# A nanobody against an HPr domain-containing protein

A methionine, its flexible, nonpolar side chain projecting from a helix, marks this site on an HPr domain-containing protein from Eubacteriales. Charged helix residues, a strand and loops surround it. Every structure here is computed, and every verdict on binding comes from a prediction, not a measurement.

Target sequence: MYSTTIYIPDLATAKRFVEVAEKYPDITMSIKSDNLEIDPHSIMGVLSLDLNKRLTLETSDMVTDEFKKDLTPFMADPEA

Starting nanobody: EVQLVESGGGLVQAGGSLRLSCVASGIIPSNDVMAWYRQPPGNERDWVATIASRETIYADSVKGRFTVSRDNAKNTLYLQMNSLEPEDTATYYCWDQKRDIWGQGTLVTVSS

Computed backbone of the complex, before any changes:
Amino acid sequence: MYSTTIYIPDLATAKRFVEVAEKYPDITMSIKSDNLEIDPHSIMGVLSLDLNKRLTLETSDMVTDEFKKDLTPFMADPEA
Amino acid sequence: EVQLVESGGGLVQAGGSLRLSCVASGIIPSNDVMAWYRQPPGNERDWVATIASRETIYADSVKGRFTVSRDNAKNTLYLQMNSLEPEDTATYYCWDQKRDIWGQGTLVTVSS
Repeated sequence: MYSTTIYIPDLATAKRFVEVAEKYPDITMSIKSDNLEIDPHSIMGVLSLDLNKRLTLETSDMVTDEFKKDLTPFMADPEA
Repeated sequence: EVQLVESGGGLVQAGGSLRLSCVASGIIPSNDVMAWYRQPPGNERDWVATIASRETIYADSVKGRFTVSRDNAKNTLYLQMNSLEPEDTATYYCWDQKRDIWGQGTLVTVSS
């Protein structure tokens, strides 16, 4: 299982994350916040998140270098 | 106007170590996302590692051998490369995500 901290601070970033998730349909993913756990393959699920929160991305199995690289834009803390 | 300058590359035998430096000419906040990439001869630029405020993530081929660190007082990002293999031969670049800027690169050649 792979786990990392990500940030989705606005709608544009939410759409980009869904696009990344769609590239990897065979990776089981969830995004967790304090009171929510959602499937990021759907824009509707991602839009239910509190966009000002630090989020935890979890995946079921091994991830590729391409996937890890694609996460880079979402690792920037907007509260810098 | 921020510029990145890599250094520390050179010729090293397989199994050896090198430490690369990436010096920024301006202030880069300590929680900015930065990364190392490499471009093997005749190939495209490959991702090596990302350093963020809370985590550092690595490509599988370098995990356990390479370590990224930063010295905020010196505006410097480091790549410590251990147990080098001929497949690590490449030009290594540092990258700043926020400004989308790259250094000029430093060549690492690993001989067998």

Numbering is sequential along each chain, with no antibody scheme. At the start, binder Val33, Ala52 and Ile57 gather around that methionine, target Met75. Binder Thr50 hydrogen-bonds to target Thr72, while framework residues Trp47 and Asp60 meet the helix around target Asp65 and Lys68.

## CDR2, the methionine and the strand

The first mutant is Ile57Leu, and modeled binding moves neither up nor down. Leucine rests against target Lys68 and Met75 as isoleucine does, and binder Glu55 picks up a contact with Met75. The two isomers seem to fill the space similarly, and Ile57 stays.

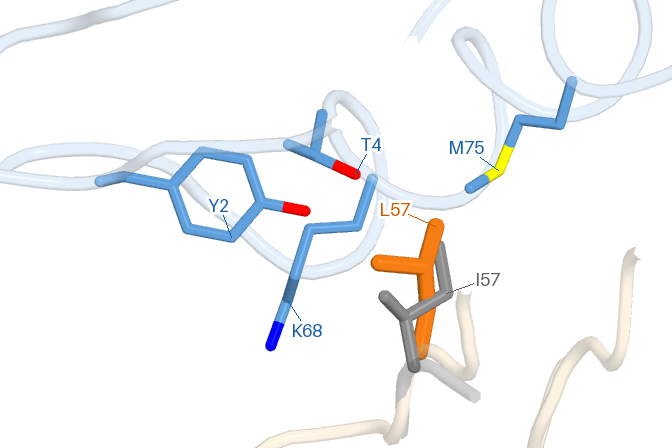
Ile57Leu, with the old side chain gray, the new one orange, and target Tyr2, Thr4, Lys68 and Met75 blue. In every panel, a dashed line is a polar contact in that particular model; the text counts only contacts that most of the models share.

Ser53Asn + Arg54Ser + Glu55Leu is modeled next, and it appears to impair binding. No reliable pose emerges. Leucine's side chain cannot form hydrogen bonds, so losing those from Glu55 to target Thr4 and the Thr5 backbone is a plausible cost, though the substitutions cannot be separated.

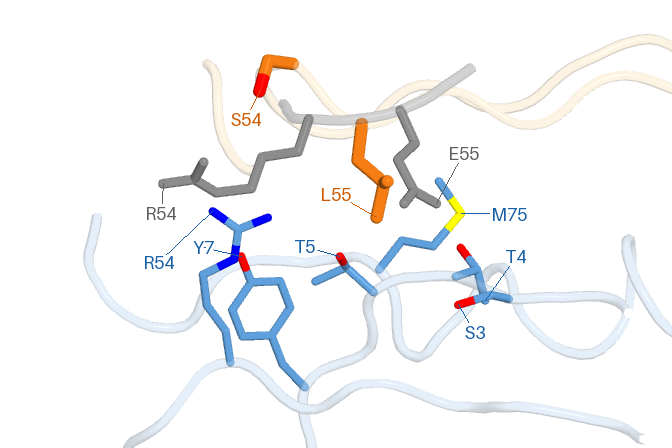
Glu55Leu and Arg54Ser near target Thr4, Thr5, Tyr7 and Arg54.

Compared with the best design so far, Ala52Ile shows a large loss of predicted affinity. Alanine's methyl group lies against target Met75, and the mutant cannot be placed with confidence. There is probably no room for a larger, branched side chain.

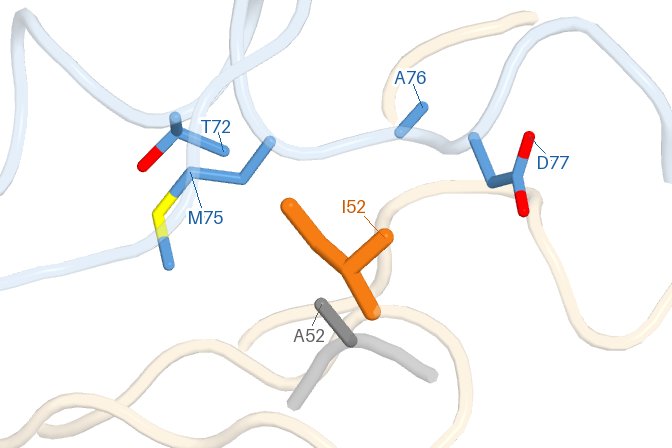
Ala52Ile beside target Thr72, Met75, Ala76 and Asp77.

Checked in silico, Arg54Thr + Tyr58Trp looks like an upgrade. Binder Arg54 sits close to the target's own Arg54, whereas threonine drops the positive charge and settles against target Thr5. Position 58 keeps its backbone hydrogen bond to target Lys68, and binder Glu55 now reaches target Met75. Relief of repulsion is a likely reason, although neither substitution is tested alone. Both carry forward.

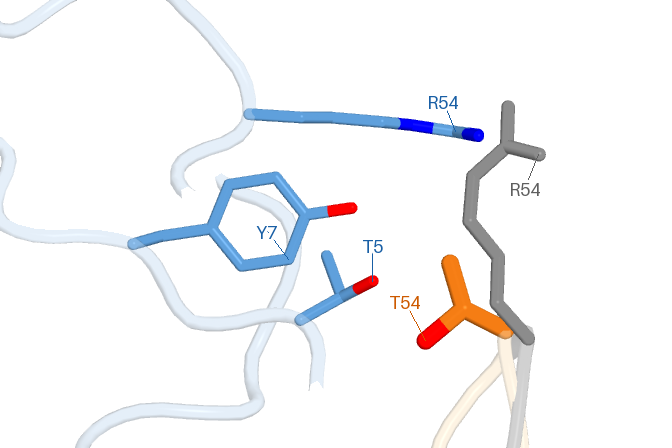
Arg54Thr with target Thr5, Tyr7 and Arg54.

With Ala52Val + Ser53His + Thr54Glu, the predicted verdict is severe impairment. The model finds no dependable arrangement, leaving the fate of Thr54's contact with target Thr5 unknown. Valine may crowd target Met75, as suspected for isoleucine, but its neighbors change too.

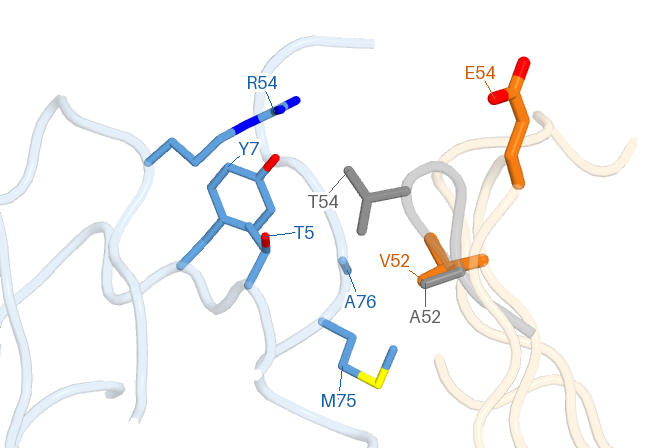
Ala52Val and Thr54Glu near target Thr5, Arg54 and Met75.

## CDR1, CDR2 and the loop beyond the helix

Computed affinity after Asn31Ser + Val33Leu + Ala52Phe is sharply reduced. Beforehand, binder Asn31 hydrogen-bonds to the target Asp77 backbone, and binder Val33 nestles against target Met75 and Ala76. The mutant's pose is uncertain, but enlarging both 33 and 52 could overfill the space around the methionine.

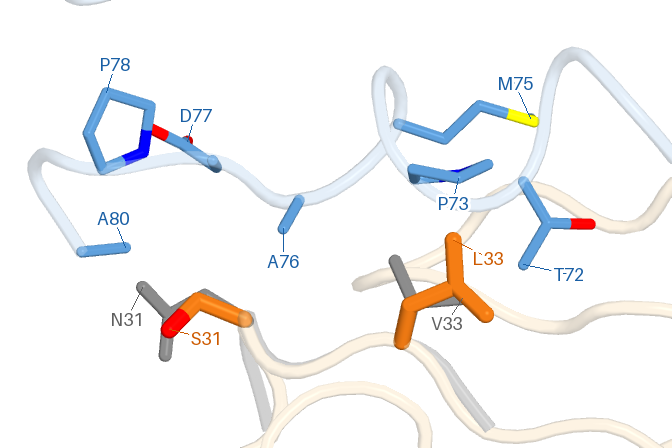
Val33Leu and Asn31Ser, laid onto the earlier design's pose, near target Met75, Ala76, Asp77 and Ala80.

Per the model, Asn31Phe + Ala59Tyr moves binding downward. Phenylalanine gives up asparagine's hydrogen bond to target Asp77 and its contact with Ala80, finding no lasting partner. Tyrosine leans on target Asp65, which alanine only grazes, but that apparently does not compensate.

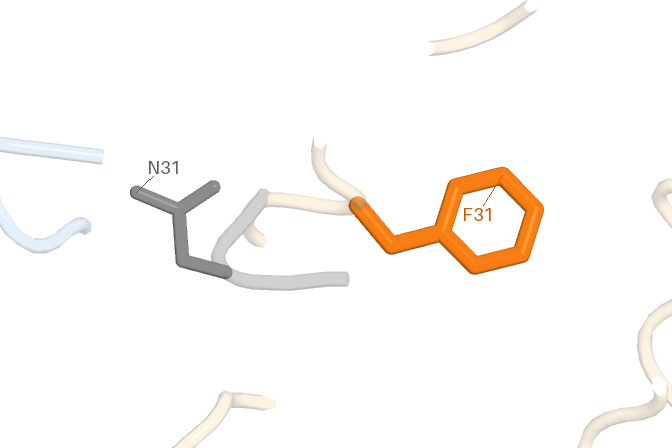
Asn31Phe, with the old binder laid onto the new pose and no target residue close enough to draw.

When Asn31Val + Val33Phe is modeled, it appears to impair binding badly. No trustworthy complex results. Valine lacks Asn31's hydrogen-bonding amide, and an aromatic ring at 33 may be too bulky beside target Met75 and Ala76.

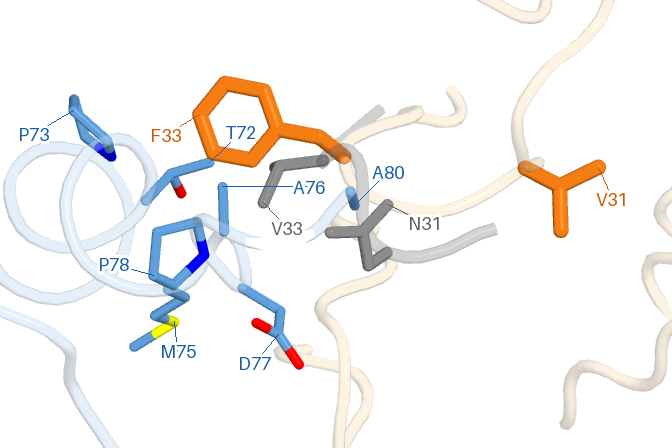
Val33Phe and Asn31Val near target Met75, Ala76, Asp77 and Ala80.

Against the best design so far, Val33Gly + Ser53Phe + Glu55Arg shows a steep loss of predicted affinity. Its placement is unresolved. Glycine removes the side chain that meets target Met75 and Ala76, phenylalanine adds bulk near target Asp77, and arginine replaces a hydrogen-bond acceptor with a donor beside target Thr4. Any of these could matter.

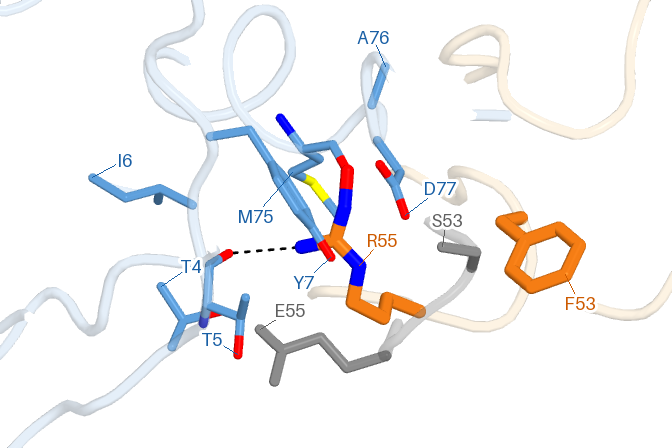
Glu55Arg and Ser53Phe near target Thr4, Thr5, Met75 and Asp77.

## Along the helix and its borders

In silico, Ile57Tyr + Trp58Tyr looks like a major downgrade. The model cannot settle on a pose. Since position 58 bonds to target Lys68 through its backbone and is tyrosine in the starting design, suspicion falls on the ring replacing Ile57 against target Lys68 and Met75.

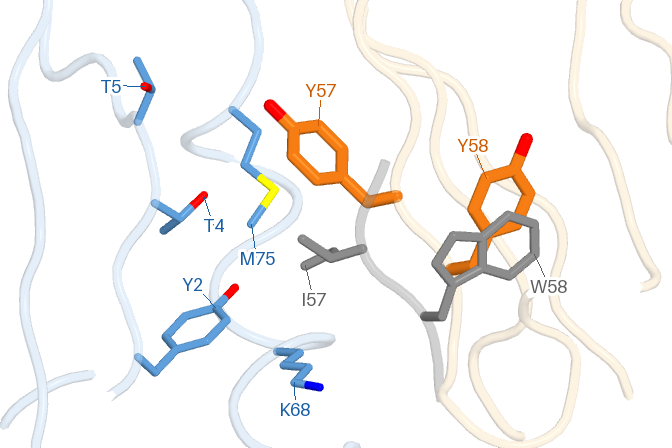
Ile57Tyr and Trp58Tyr near target Tyr2, Lys68 and Met75.

If Asn31Val + Glu55Asp + Ala59His is introduced, the computed verdict is improvement. Histidine lies against target Asp65 and hydrogen-bonds to it, a polar partnership that alanine's methyl cannot offer. The shorter Asp55 keeps the bond to target Thr4 but lets go of Thr5 and Met75. Val31 retains contact with target Ala80 without the Asp77 bond. The histidine may explain the gain, but is not isolated, and all three carry forward.

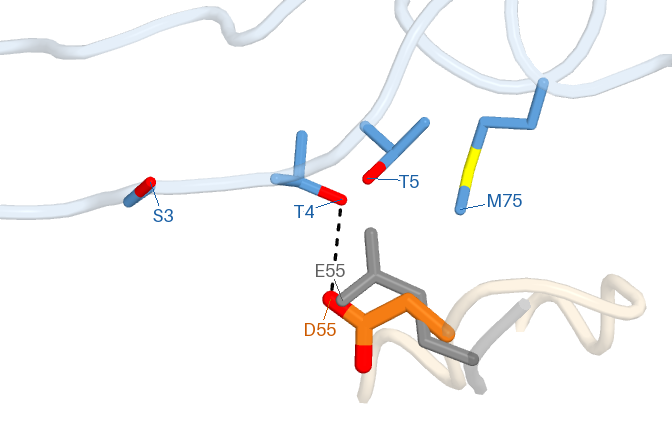
Glu55Asp with target Ser3, Thr4, Thr5 and Met75.

Predicted affinity after Asp32Tyr + His59Asn is greatly reduced. Tyrosine makes fuller contact with target Ala80 than aspartate does, while asparagine stays against target Asp65 but loses the hydrogen bond. That loss, the removal of Asp32's charge, or both may be responsible.

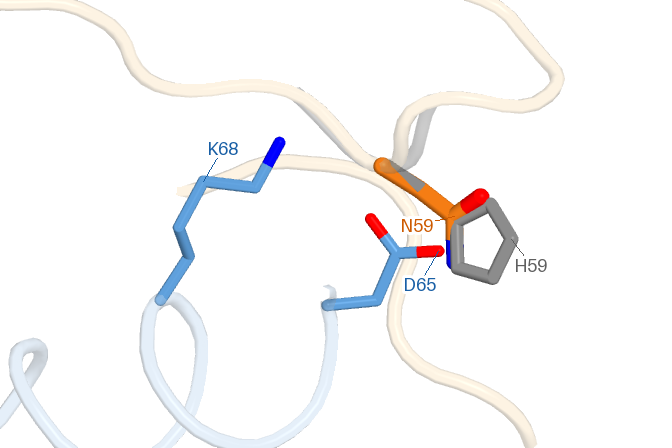
His59Asn beside target Asp65 and Lys68.

Modeled binding moves far downward with Val33Ala + His59Thr + Lys98Gly. Alanine loses target Met75 and only skims Thr72 and Ala76, and glycine gives up a faint contact with target Ala80. Threonine still hydrogen-bonds to target Asp65, and binder Gln97 gains contact with target Thr72. An underfilled space at 33 is one reasonable reading.

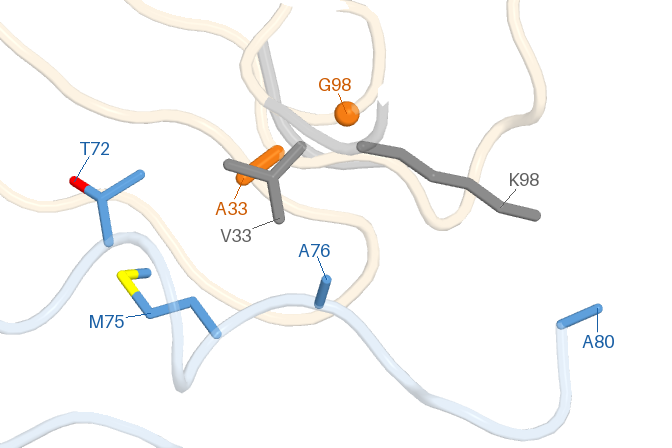
Val33Ala and Lys98Gly near target Thr72, Met75, Ala76 and Ala80.

The next mutant modeled is Thr50Ser + Ile57Val, and it appears to weaken binding considerably. Serine keeps the hydrogen bond to target Thr72 and adds contact with Met75. Valine misses target Leu71, which Ile57 reaches in the best design so far, and binder Thr54 parts from target Thr5. Each substitution removes a methyl group, so the fit may loosen.

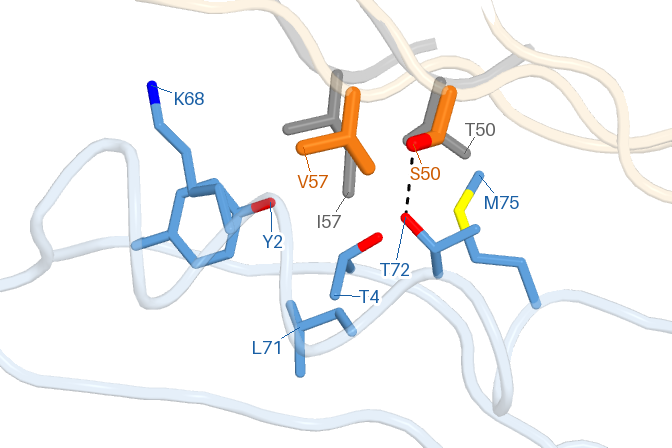
Ile57Val and Thr50Ser near target Lys68, Leu71, Thr72 and Met75.

## CDR3 and the other loops on the helix face

Relative to the best design so far, Gln97Tyr shows a gain in predicted affinity. Glutamine merely brushes target Thr72, Pro73 and Ala76, whereas tyrosine lies against them. A broad ring plausibly suits this patch of small, largely nonpolar side chains. The substitution is made alone, so it earns the credit, and it is kept.

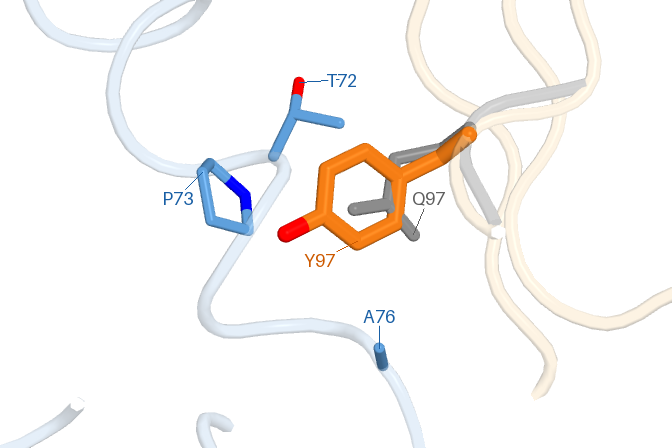
Gln97Tyr with target Thr72, Pro73 and Ala76.

Checked computationally, Thr50Ser + Ile57Asp + Trp58Gln looks like a substantial downgrade. Aspartate hydrogen-bonds to target Tyr2 but abandons Leu71 and Met75, while positions 50 and 58 keep their bonds. Binder Asp32 and Asp55 gain contacts, but Thr54 loses target Tyr7 and Tyr97 loses target Thr72. The new contacts seem a poor exchange for nonpolar packing.

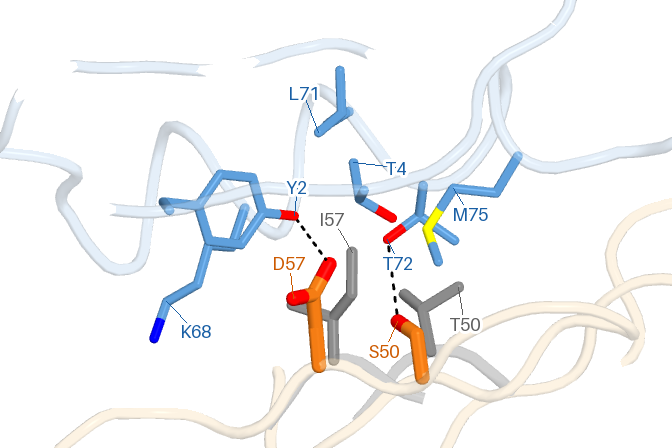
Ile57Asp and Thr50Ser near target Tyr2, Leu71, Thr72 and Met75.

For Thr54Ser + His59Ala + Tyr97Ala, the model's verdict is impairment. Serine holds target Thr5 but loses the target's Tyr7 and Arg54. Ala59 forfeits the bond to target Asp65, which binder Asp60 also stops pressing against, and Ala97 uncovers the patch around target Pro73. New contacts from binder Tyr37 to target Lys69 and binder Thr50 to target Met75 apparently fall short of compensating.

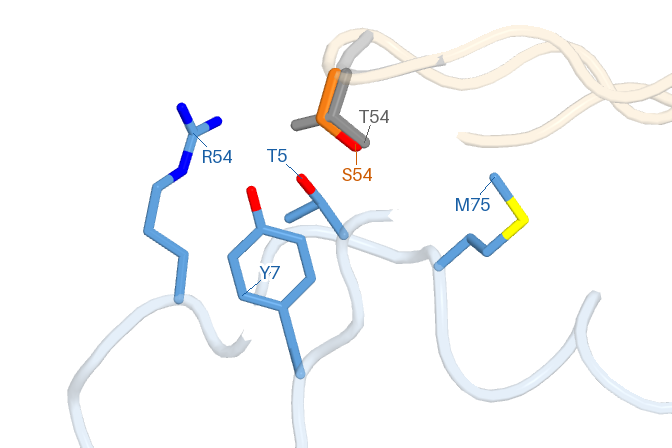
Thr54Ser with target Thr5, Tyr7, Arg54 and Met75.

Expected affinity after Val33Ile is strongly reduced. Valine fits against target Met75 and Ala76, yet with just one more carbon no convincing pose is found. This suggests a very tight space.

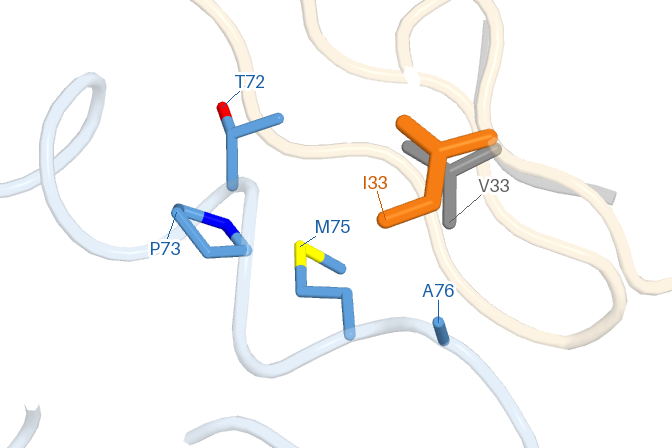
Val33Ile beside target Thr72, Pro73, Met75 and Ala76.

## The whole interface

The best design overall is the one completed by Gln97Tyr, carrying Asn31Val + Arg54Thr + Glu55Asp + Tyr58Trp + Ala59His + Gln97Tyr. Its interface is modeled with confidence, and it is predicted to bind far better than the start.

Final sequence: EVQLVESGGGLVQAGGSLRLSCVASGIIPSVDVMAWYRQPPGNERDWVATIASTDTIWHDSVKGRFTVSRDNAKNTLYLQMNSLEPEDTATYYCWDYKRDIWGQGTLVTVSS

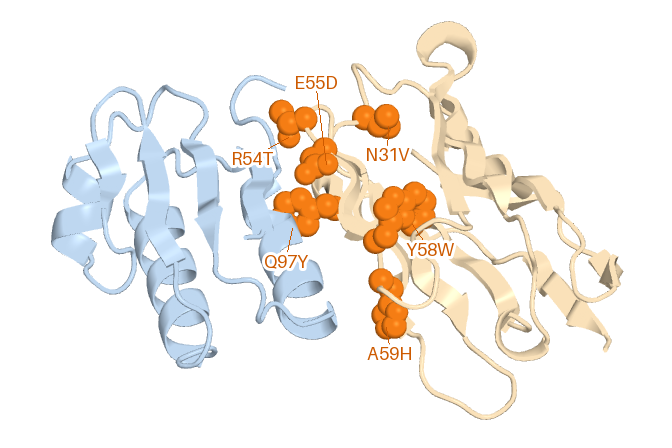
The final complex, with the target pale blue, the binder pale orange, and side chains that differ from the start as orange spheres.

Around target Met75, the predictions favor closely sized nonpolar side chains: binder Val33, Ala52, and isoleucine or leucine at 57. Along the helix, they favor Tyr97 over target Thr72, Pro73 and Ala76. The preferred design also has Thr50 hydrogen-bonded to target Thr72, His59 bonded to target Asp65, Trp47 against the helix, and a salt bridge from Asp60 to target Lys68, though those framework positions are never varied. At the strand, it has a neutral threonine at 54 and an acidic acceptor at 55 for target Thr4.

The predictions argue against enlarging 52, resizing 33, making 57 smaller, charged or aromatic, and placing a positive charge opposite target Arg54. The evidence is firmest for binder positions 33, 52 and 97, where single substitutions shift predicted binding. Most other preferences are inferred from combined substitutions.